# Substitutions in a nanobody against a YlbF family regulator

The target is a YlbF family regulator from Nitriliruptor sp., possibly a single domain of it: MAATTLETSADHLALQLAYEPAVIELREARAALDSDTEARSLVERYQQTHLELATKQRAGDVLTDEQISVFQGLQASIQSHPTIRRLVEAEQDATAMLTAVAAEIDEHAGIDFTRLAARGGC

The starting nanobody, numbered sequentially along its chain, is: QVQLQESGGGLVQAGGSLRLSCAASGRTSSLNAVGWFRQAPGKEREFVATVWLSSGSTVYADFVKGRFTLSRDNAKNMVYLQMNSLKPEDTAVYYCGALRKSLFISQPPGEIYWGQGTQVTVSS

The two are predicted to dock like this:
Amino acid sequence: MAATTLETSADHLALQLAYEPAVIELREARAALDSDTEARSLVERYQQTHLELATKQRAGDVLTDEQISVFQGLQASIQSHPTIRRLVEAEQDATAMLTAVAAEIDEHAGIDFTRLAARGGC
Amino acid sequence: QVQLQESGGGLVQAGGSLRLSCAASGRTSSLNAVGWFRQAPGKEREFVATVWLSSGSTVYADFVKGRFTLSRDNAKNMVYLQMNSLKPEDTAVYYCGALRKSLFISQPPGEIYWGQGTQVTVSS
Repeated sequence: MAATTLETSADHLALQLAYEPAVIELREARAALDSDTEARSLVERYQQTHLELATKQRAGDVLTDEQISVFQGLQASIQSHPTIRRLVEAEQDATAMLTAVAAEIDEHAGIDFTRLAARGGC
Repeated sequence: QVQLQESGGGLVQAGGSLRLSCAASGRTSSLNAVGWFRQAPGKEREFVATVWLSSGSTVYADFVKGRFTLSRDNAKNMVYLQMNSLKPEDTAVYYCGALRKSLFISQPPGEIYWGQGTQVTVSS
């Protein structure tokens, strides 16, 4: 009973989280990104450029002004794209809600739930 | 967790060809990209070629200049690097690398999983 009660409560929380407006919007914003070819291409170009520049920096190469300018232009394009902005905002909203949930758990259980859960795989 | 295993390296004369294979296993749905990197003795690992799994787009380092072709077999979770017109400066350990999806798009690109590497030696 007690073990199934805790598991039942966790299942109920998970179901409630799945229906939270912030979580629904996060899933929808991710789906919108997946179906927006222009936005996906822009994100991939940004990530690829970051990978290439990070590799050059680790090798001790100095980045050129042109390389820096291209990367900054990609960042600006990312920040202004409606589909990507929607996802970023959805991520921010979901993070705020989940942080508040974790804080409630921390306070009522008297533990540092967030840190304990994050370190559990060690 | 994702595991990567490279194969297909070896010794070849300049001008020759090799085909490298990378077998991915485990939670491969967590991957954003798979690619090839190389590391010559005393140097840092450098980018060779990448395929982005959502779009299918491929990207090659400038030094490749049409000599290498990256392809994949999605059913088998295999990524291949066909290397043609090999030069002595291509001598290196070639690593398969897989980029994990970031938890959020607003975060930096995720962790890279590495294979053990396969030696490619090009003799003059």

All structures and binding outcomes here are computed, and none has been measured.

## Ser55→Asp

Ser55→Asp, in CDR2, is predicted to impair binding severely. The serine hydrogen-bonds to the target's Glu44, whereas the aspartate variant has no reliable pose. Replacing a hydroxyl donor with a carboxylate probably turns that attraction into repulsion. The starting design remains the parent, the best design so far.

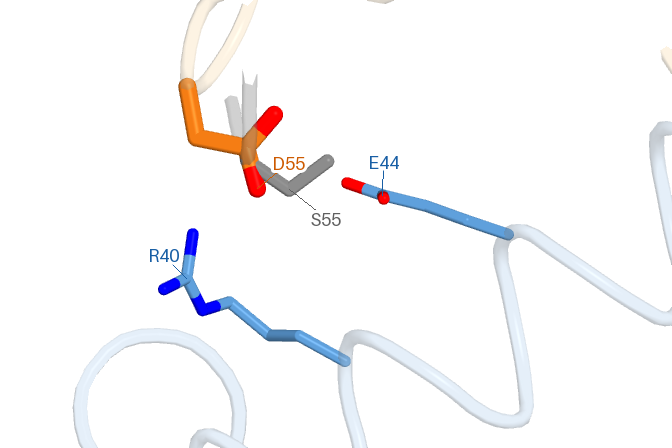
Ser55→Asp near the target's Arg40 and Glu44, with the old side chain gray, the new one orange and target residues blue. Here and below, any dashes link polar atoms that lie close in one sampled model; a bond that most other predictions lack is treated as absent in the text.

## Trp52→Phe

Trp52→Phe, also in CDR2, is predicted to improve binding. Phenylalanine keeps the tryptophan's packing against the target's Glu44, Gln47 and Gln48, but cannot supply its hydrogen bond to Gln48. The pose shifts, and the nanobody's Arg27, Phe37 and Glu44 now meet the target's Cys122, Thr55 and Asp61, respectively. The smaller ring may let the whole nanobody settle more favorably. This variant becomes the parent.

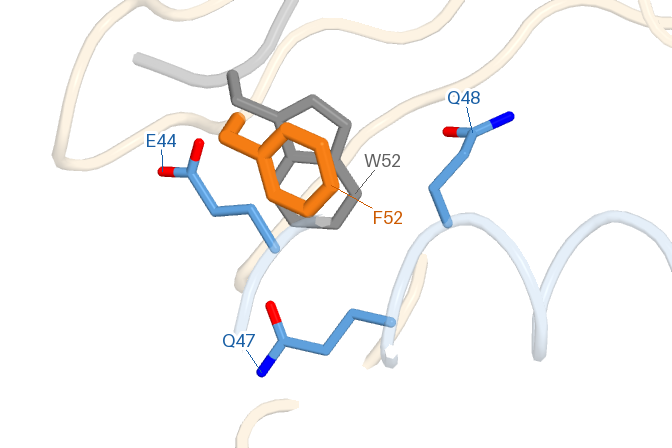
Trp52→Phe with the target's Glu44, Gln47 and Gln48.

## Ile105→Arg

A large loss of binding is predicted for Ile105→Arg in CDR3. The isoleucine rests against the target's Val43, Ile84 and Leu87, and with arginine the complex can no longer be modelled confidently. This nonpolar patch likely offers too little compensation for stripping water from a charged group. Ile105 stays.

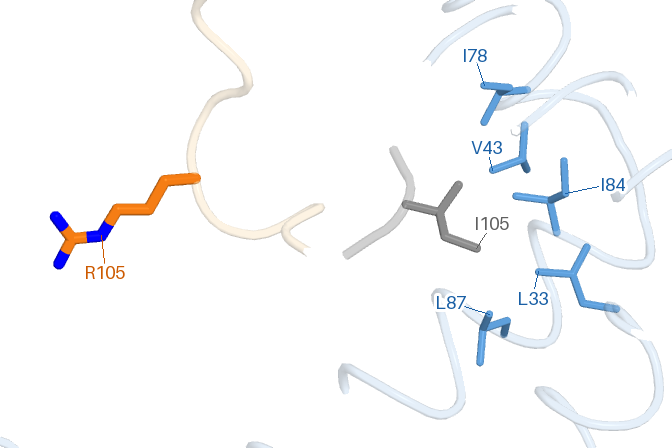
Ile105→Arg overlaid on the parent's pose, with target residues including Val43, Ile84 and Leu87.

## Thr50→Asp

Thr50→Asp, in CDR2, is predicted to impair binding greatly. The parent's threonine hydrogen-bonds to the target's Gln48, but no dependable arrangement emerges with aspartate. Although a carboxylate can accept a hydrogen bond from glutamine, its charge may be costly in a site that fits a small, neutral side chain. The threonine is kept.

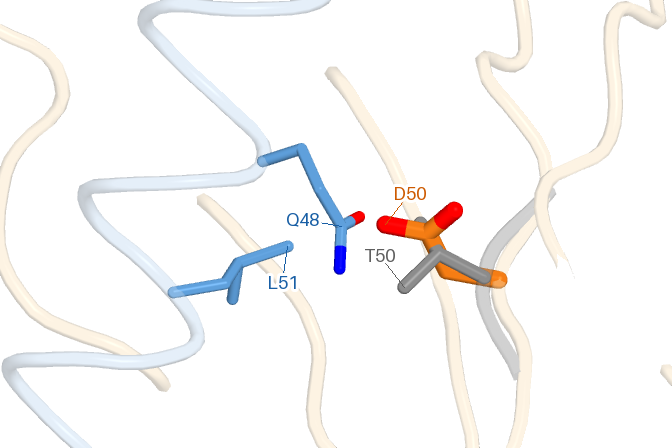
Thr50→Asp overlaid on the parent's pose, beside the target's Gln48 and Leu51.

## Ser54→Ile

Ser54→Ile is predicted to impair binding. Neither residue makes a consistent target contact from this CDR2 position, though elsewhere the nanobody's Arg27 loses its packing against the target's Cys122. The local contacts do not explain the result, and an effect on loop shape is only a possibility. The parent is unchanged.

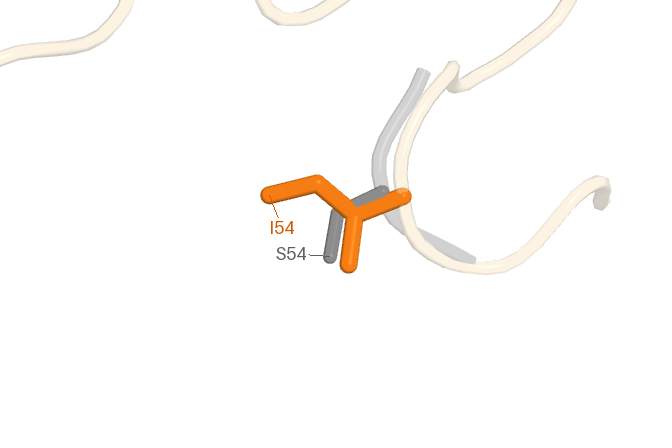
Ser54→Ile, with no target residue near enough to draw.

## Asn32→Leu

In CDR1, Asn32→Leu is predicted to impair binding sharply. Asparagine hydrogen-bonds to the target's Gln47, while the leucine variant cannot be placed with confidence. The two side chains are similar in size, which suggests that the polar amide is what matters: leucine would leave the glutamine without that partner. Asn32 is retained.

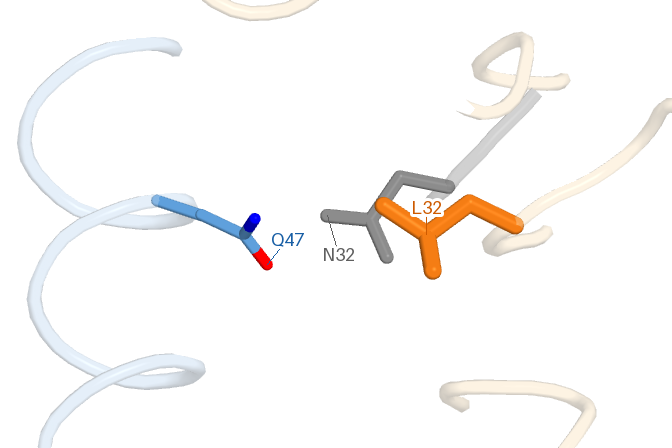
Asn32→Leu next to the target's Gln47.

## Pro108→Leu

Binding is predicted to improve with Pro108→Leu in CDR3. Proline has no lasting contact with the target, but leucine reaches Val43, Tyr46 and Gln47 on one of its helices. The added nonpolar packing plausibly outweighs the contacts lost elsewhere, between the nanobody's Arg27 and the target's Cys122 and between the nanobody's Leu99 and the target's Leu51. The new parent carries both Phe52 and Leu108.

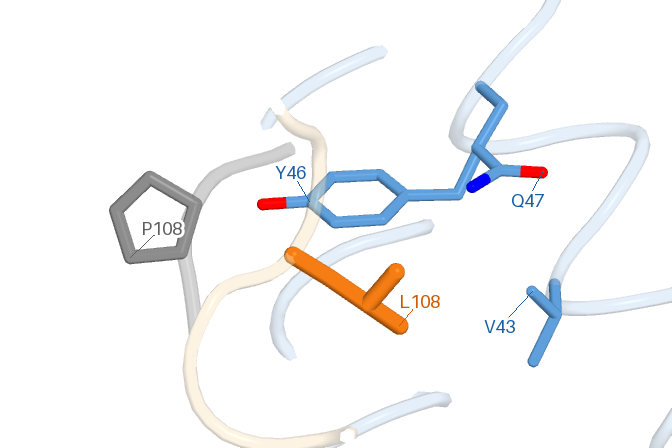
Pro108→Leu with the old nanobody overlaid on the new pose, beside the target's Val43, Tyr46 and Gln47.

## Leu99→Phe

Leu99→Phe, in CDR3, is predicted to impair binding heavily. Leucine lies against the target's Gln47, and phenylalanine leaves the pose uncertain. Both are hydrophobic, so shape is the likelier problem: a broad, rigid ring may not fit where the branched chain does. Leu99 remains.

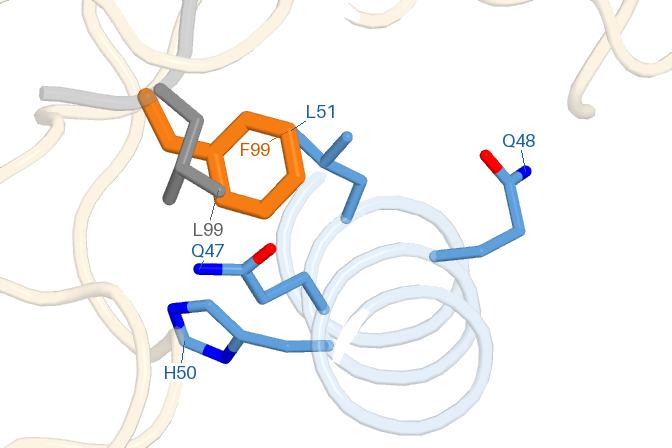
Leu99→Phe overlaid on the parent's pose, near the target's Gln47, Gln48, His50 and Leu51.

## Pro109→Phe

The CDR3 substitution Pro109→Phe is predicted to impair binding. Proline packs against the target's Tyr46 and His50, while phenylalanine keeps His50 and trades Tyr46 for Phe71. The nanobody's Leu99 regains the target's Leu51, but Leu108 loses the target's Val43. Proline's ring restricts the backbone, so it may help hold the neighboring leucine in place. The substitution is dropped.

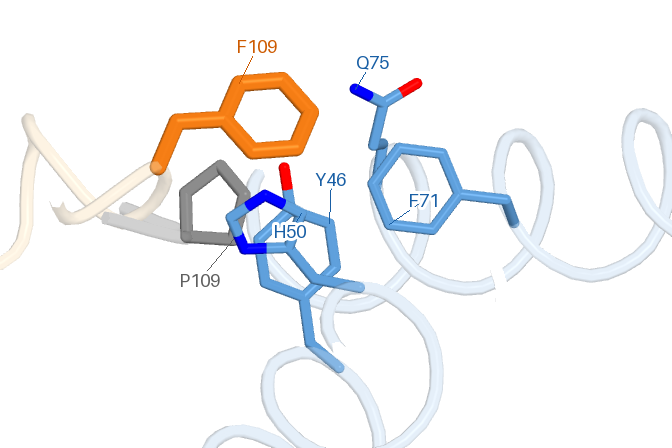
Pro109→Phe among the target's Tyr46, His50, Phe71 and Gln75.

## Phe104→Leu

Phe104→Leu leaves predicted binding essentially unchanged. Either side chain packs against the target's Glu91 from CDR3, suggesting that this contact does not require an aromatic ring. With no clear gain, the parent keeps phenylalanine.

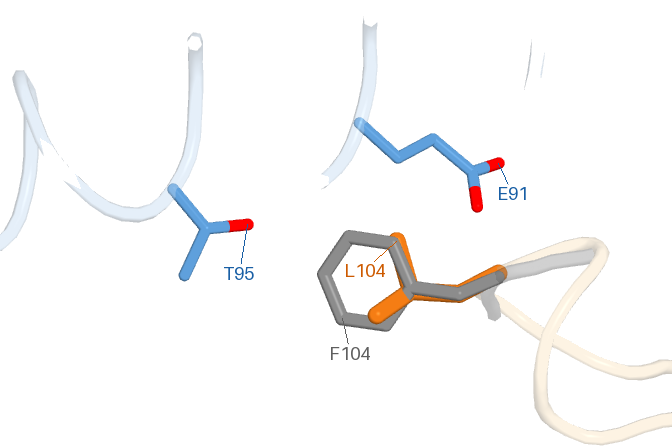
Phe104→Leu beside the target's Glu91 and Thr95.

## Phe52→Arg

Phe52→Arg is predicted to impair binding drastically. The CDR2 ring covers the target's Glu44, Gln47 and Gln48, and arginine yields no trustworthy pose. A nearby glutamate does not guarantee a useful salt bridge. Since tryptophan and phenylalanine both pack here, the site seems to favor an aromatic face over a flexible, charged chain. Phe52 stays.

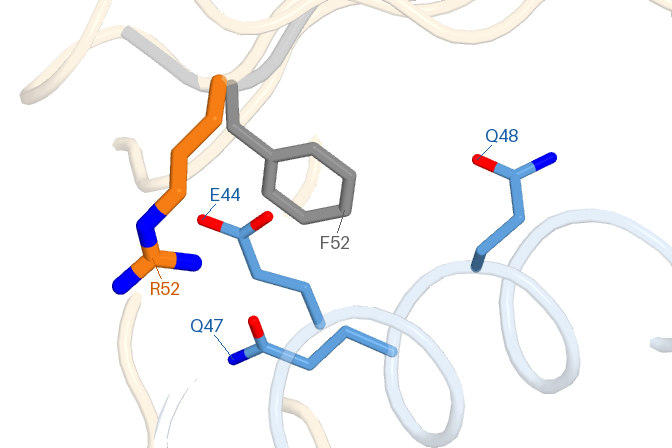
Phe52→Arg overlaid on the parent's pose, with the target's Glu44, Gln47 and Gln48.

## Leu108→Lys

For Leu108→Lys, the prediction is a steep drop in binding. Leucine's packing against the target's Val43, Tyr46 and Gln47 disappears, and lysine only grazes His50. The nanobody's Phe104 picks up Val43, but Ile105 loses both its packing on the target's Leu87 and its backbone hydrogen bond to Glu91. The charge appears to suit this largely nonpolar site poorly, unsettling other parts of CDR3. Leucine is kept.

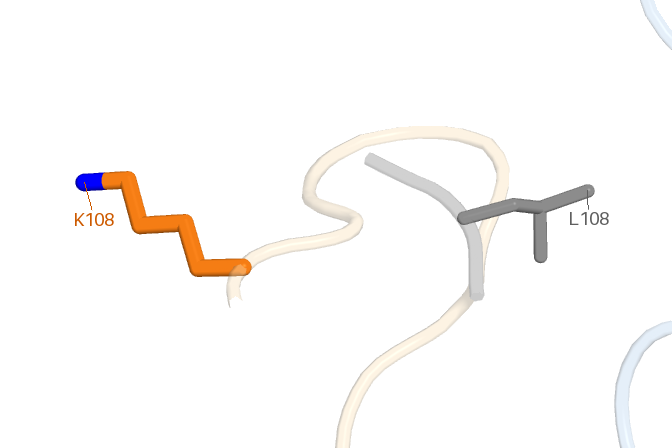
Leu108→Lys with the old nanobody overlaid on the new pose and no target residue near enough to draw.

## Thr50→His

Thr50→His is predicted to impair binding severely. In place of the CDR2 threonine's hydrogen bond to the target's Gln48, there is no well-defined complex. Histidine can form hydrogen bonds, but is much bulkier. Taken with the aspartate variant, this suggests that polarity alone is insufficient and that threonine's size and hydroxyl placement matter. The parent stands.

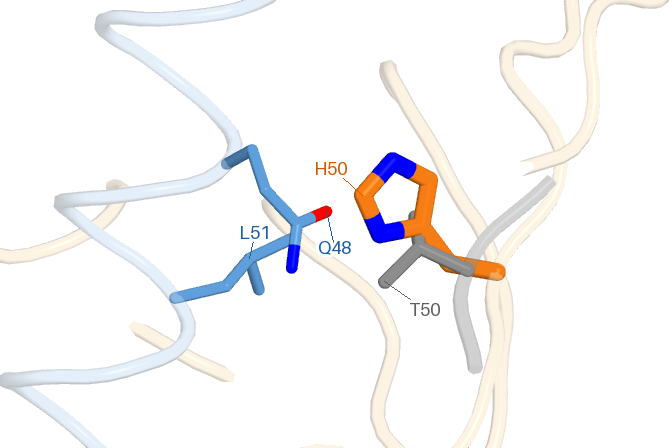
Thr50→His overlaid on the parent's pose, beside the target's Gln48 and Leu51.

## Gly110→Val

A major loss of binding is predicted with Gly110→Val in CDR3. The glycine backbone hydrogen-bonds to the target's His50, and the valine variant has no convincing placement. Lacking a side chain, glycine permits close approaches and backbone angles that a β-branched residue resists, and either could matter here. Gly110 is preserved.

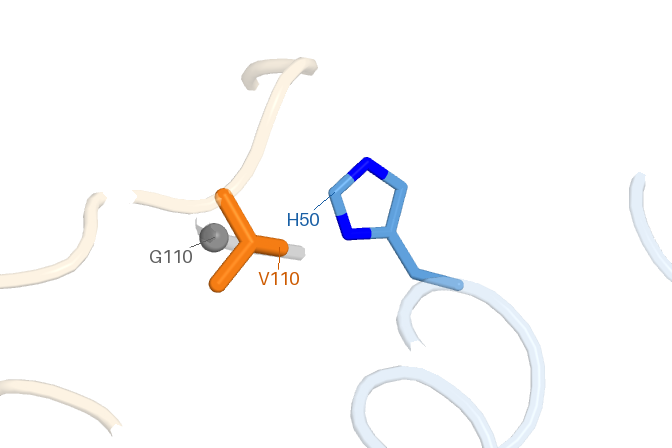
Gly110→Val next to the target's His50.

## Val59→Glu

Val59→Glu, in CDR2, makes little difference to predicted binding. Glutamate retains valine's packing on the target's Gln48 while bringing a like charge close to the target's Glu52. The longer chain may keep its carboxylate solvated enough to soften the repulsion. Valine stays in the parent.

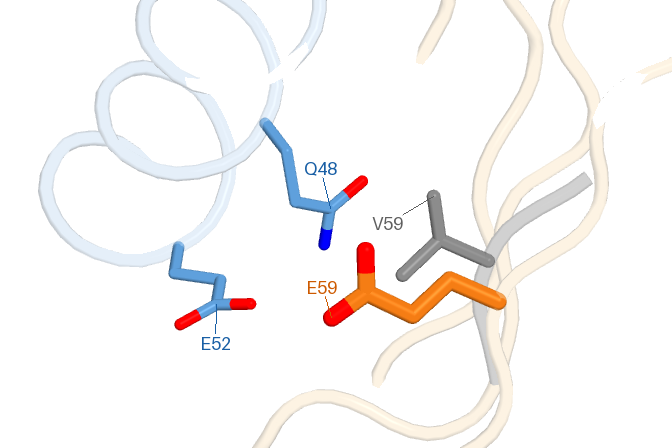
Val59→Glu with the target's Gln48 and Glu52.

## Ser106→Arg

Predicted binding is about the same with Ser106→Arg in CDR3. In the parent, serine only brushes the target's Glu91, whereas arginine forms a salt bridge with it. The costs of desolvating the charges and ordering a long side chain may cancel that attraction. The substitution is not carried forward.

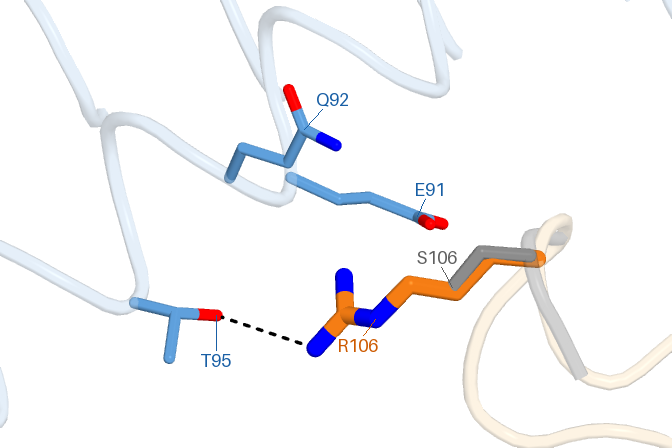
Ser106→Arg near the target's Glu91, Gln92 and Thr95.

## Pro109→Glu

Pro109→Glu is predicted to impair binding. Like proline, glutamate packs against the target's Tyr46 and His50, and it adds a hydrogen bond to Tyr46. The nanobody's Leu99, Ile105 and Leu108 also gain packing on the target's Leu51, Leu33 and Ile78, respectively. However, the backbone hydrogen bond from the nanobody's Gly110 to the target's His50 is lost. As with phenylalanine, a neighbor's contact suffers, consistent with proline organizing this part of CDR3. Proline is retained.

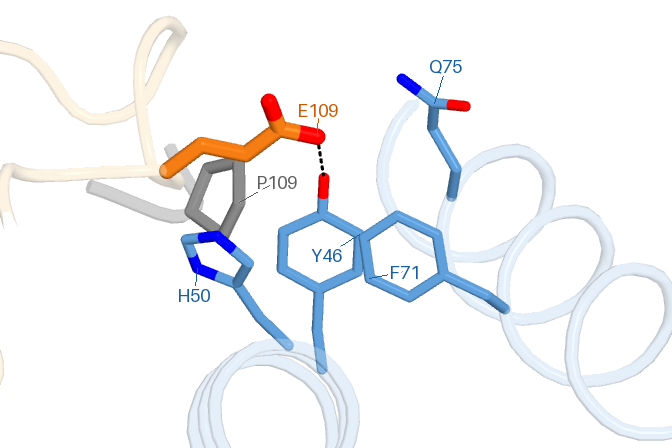
Pro109→Glu among the target's Tyr46, His50, Phe71 and Gln75.

## The resulting design

The best design carries Trp52→Phe + Pro108→Leu and is predicted to bind far better than the starting nanobody, with moderate confidence in the modelled interface.

Its sequence is: QVQLQESGGGLVQAGGSLRLSCAASGRTSSLNAVGWFRQAPGKEREFVATVFLSSGSTVYADFVKGRFTLSRDNAKNMVYLQMNSLKPEDTAVYYCGALRKSLFISQLPGEIYWGQGTQVTVSS

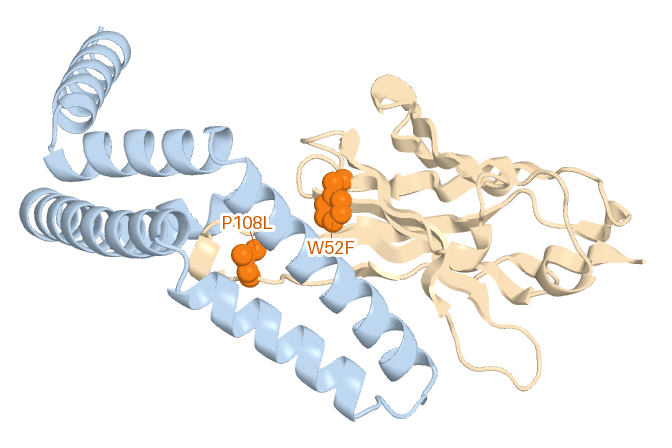
The final complex, with the target pale blue, the nanobody pale orange and the side chains that differ from the start as orange spheres.

## What this target wants from a binder

The predictions favor nonpolar packing and well-placed polar groups along the target helix that includes Val43 through Leu51. On the nanobody, that means an aromatic ring at 52, preferably phenylalanine, and branched aliphatic side chains at 99 and 108. Ile105 extends the packing to the target's Leu87 and Val88 and hydrogen-bonds through its backbone to Glu91.

Small, neutral hydrogen-bonding residues are favored at nanobody positions 32, 50 and 55, facing the target's Gln47, Gln48 and Glu44, respectively. Pro109 and Gly110 appear to fit CDR3 against the target's His50. Framework residues, including Phe37, Arg45, Phe47 and Trp114, also meet the target, but their importance is untested.

The predictions argue against positive charges at nanobody positions 52, 105 and 108, aspartate at 50 or 55, leucine at 32, and the larger side chains tried at 50, 54, 99, 109 and 110. Positions 59, 104 and 106 each tolerate the replacement tried, though none brings a clear predicted gain, even with a new salt bridge at 106.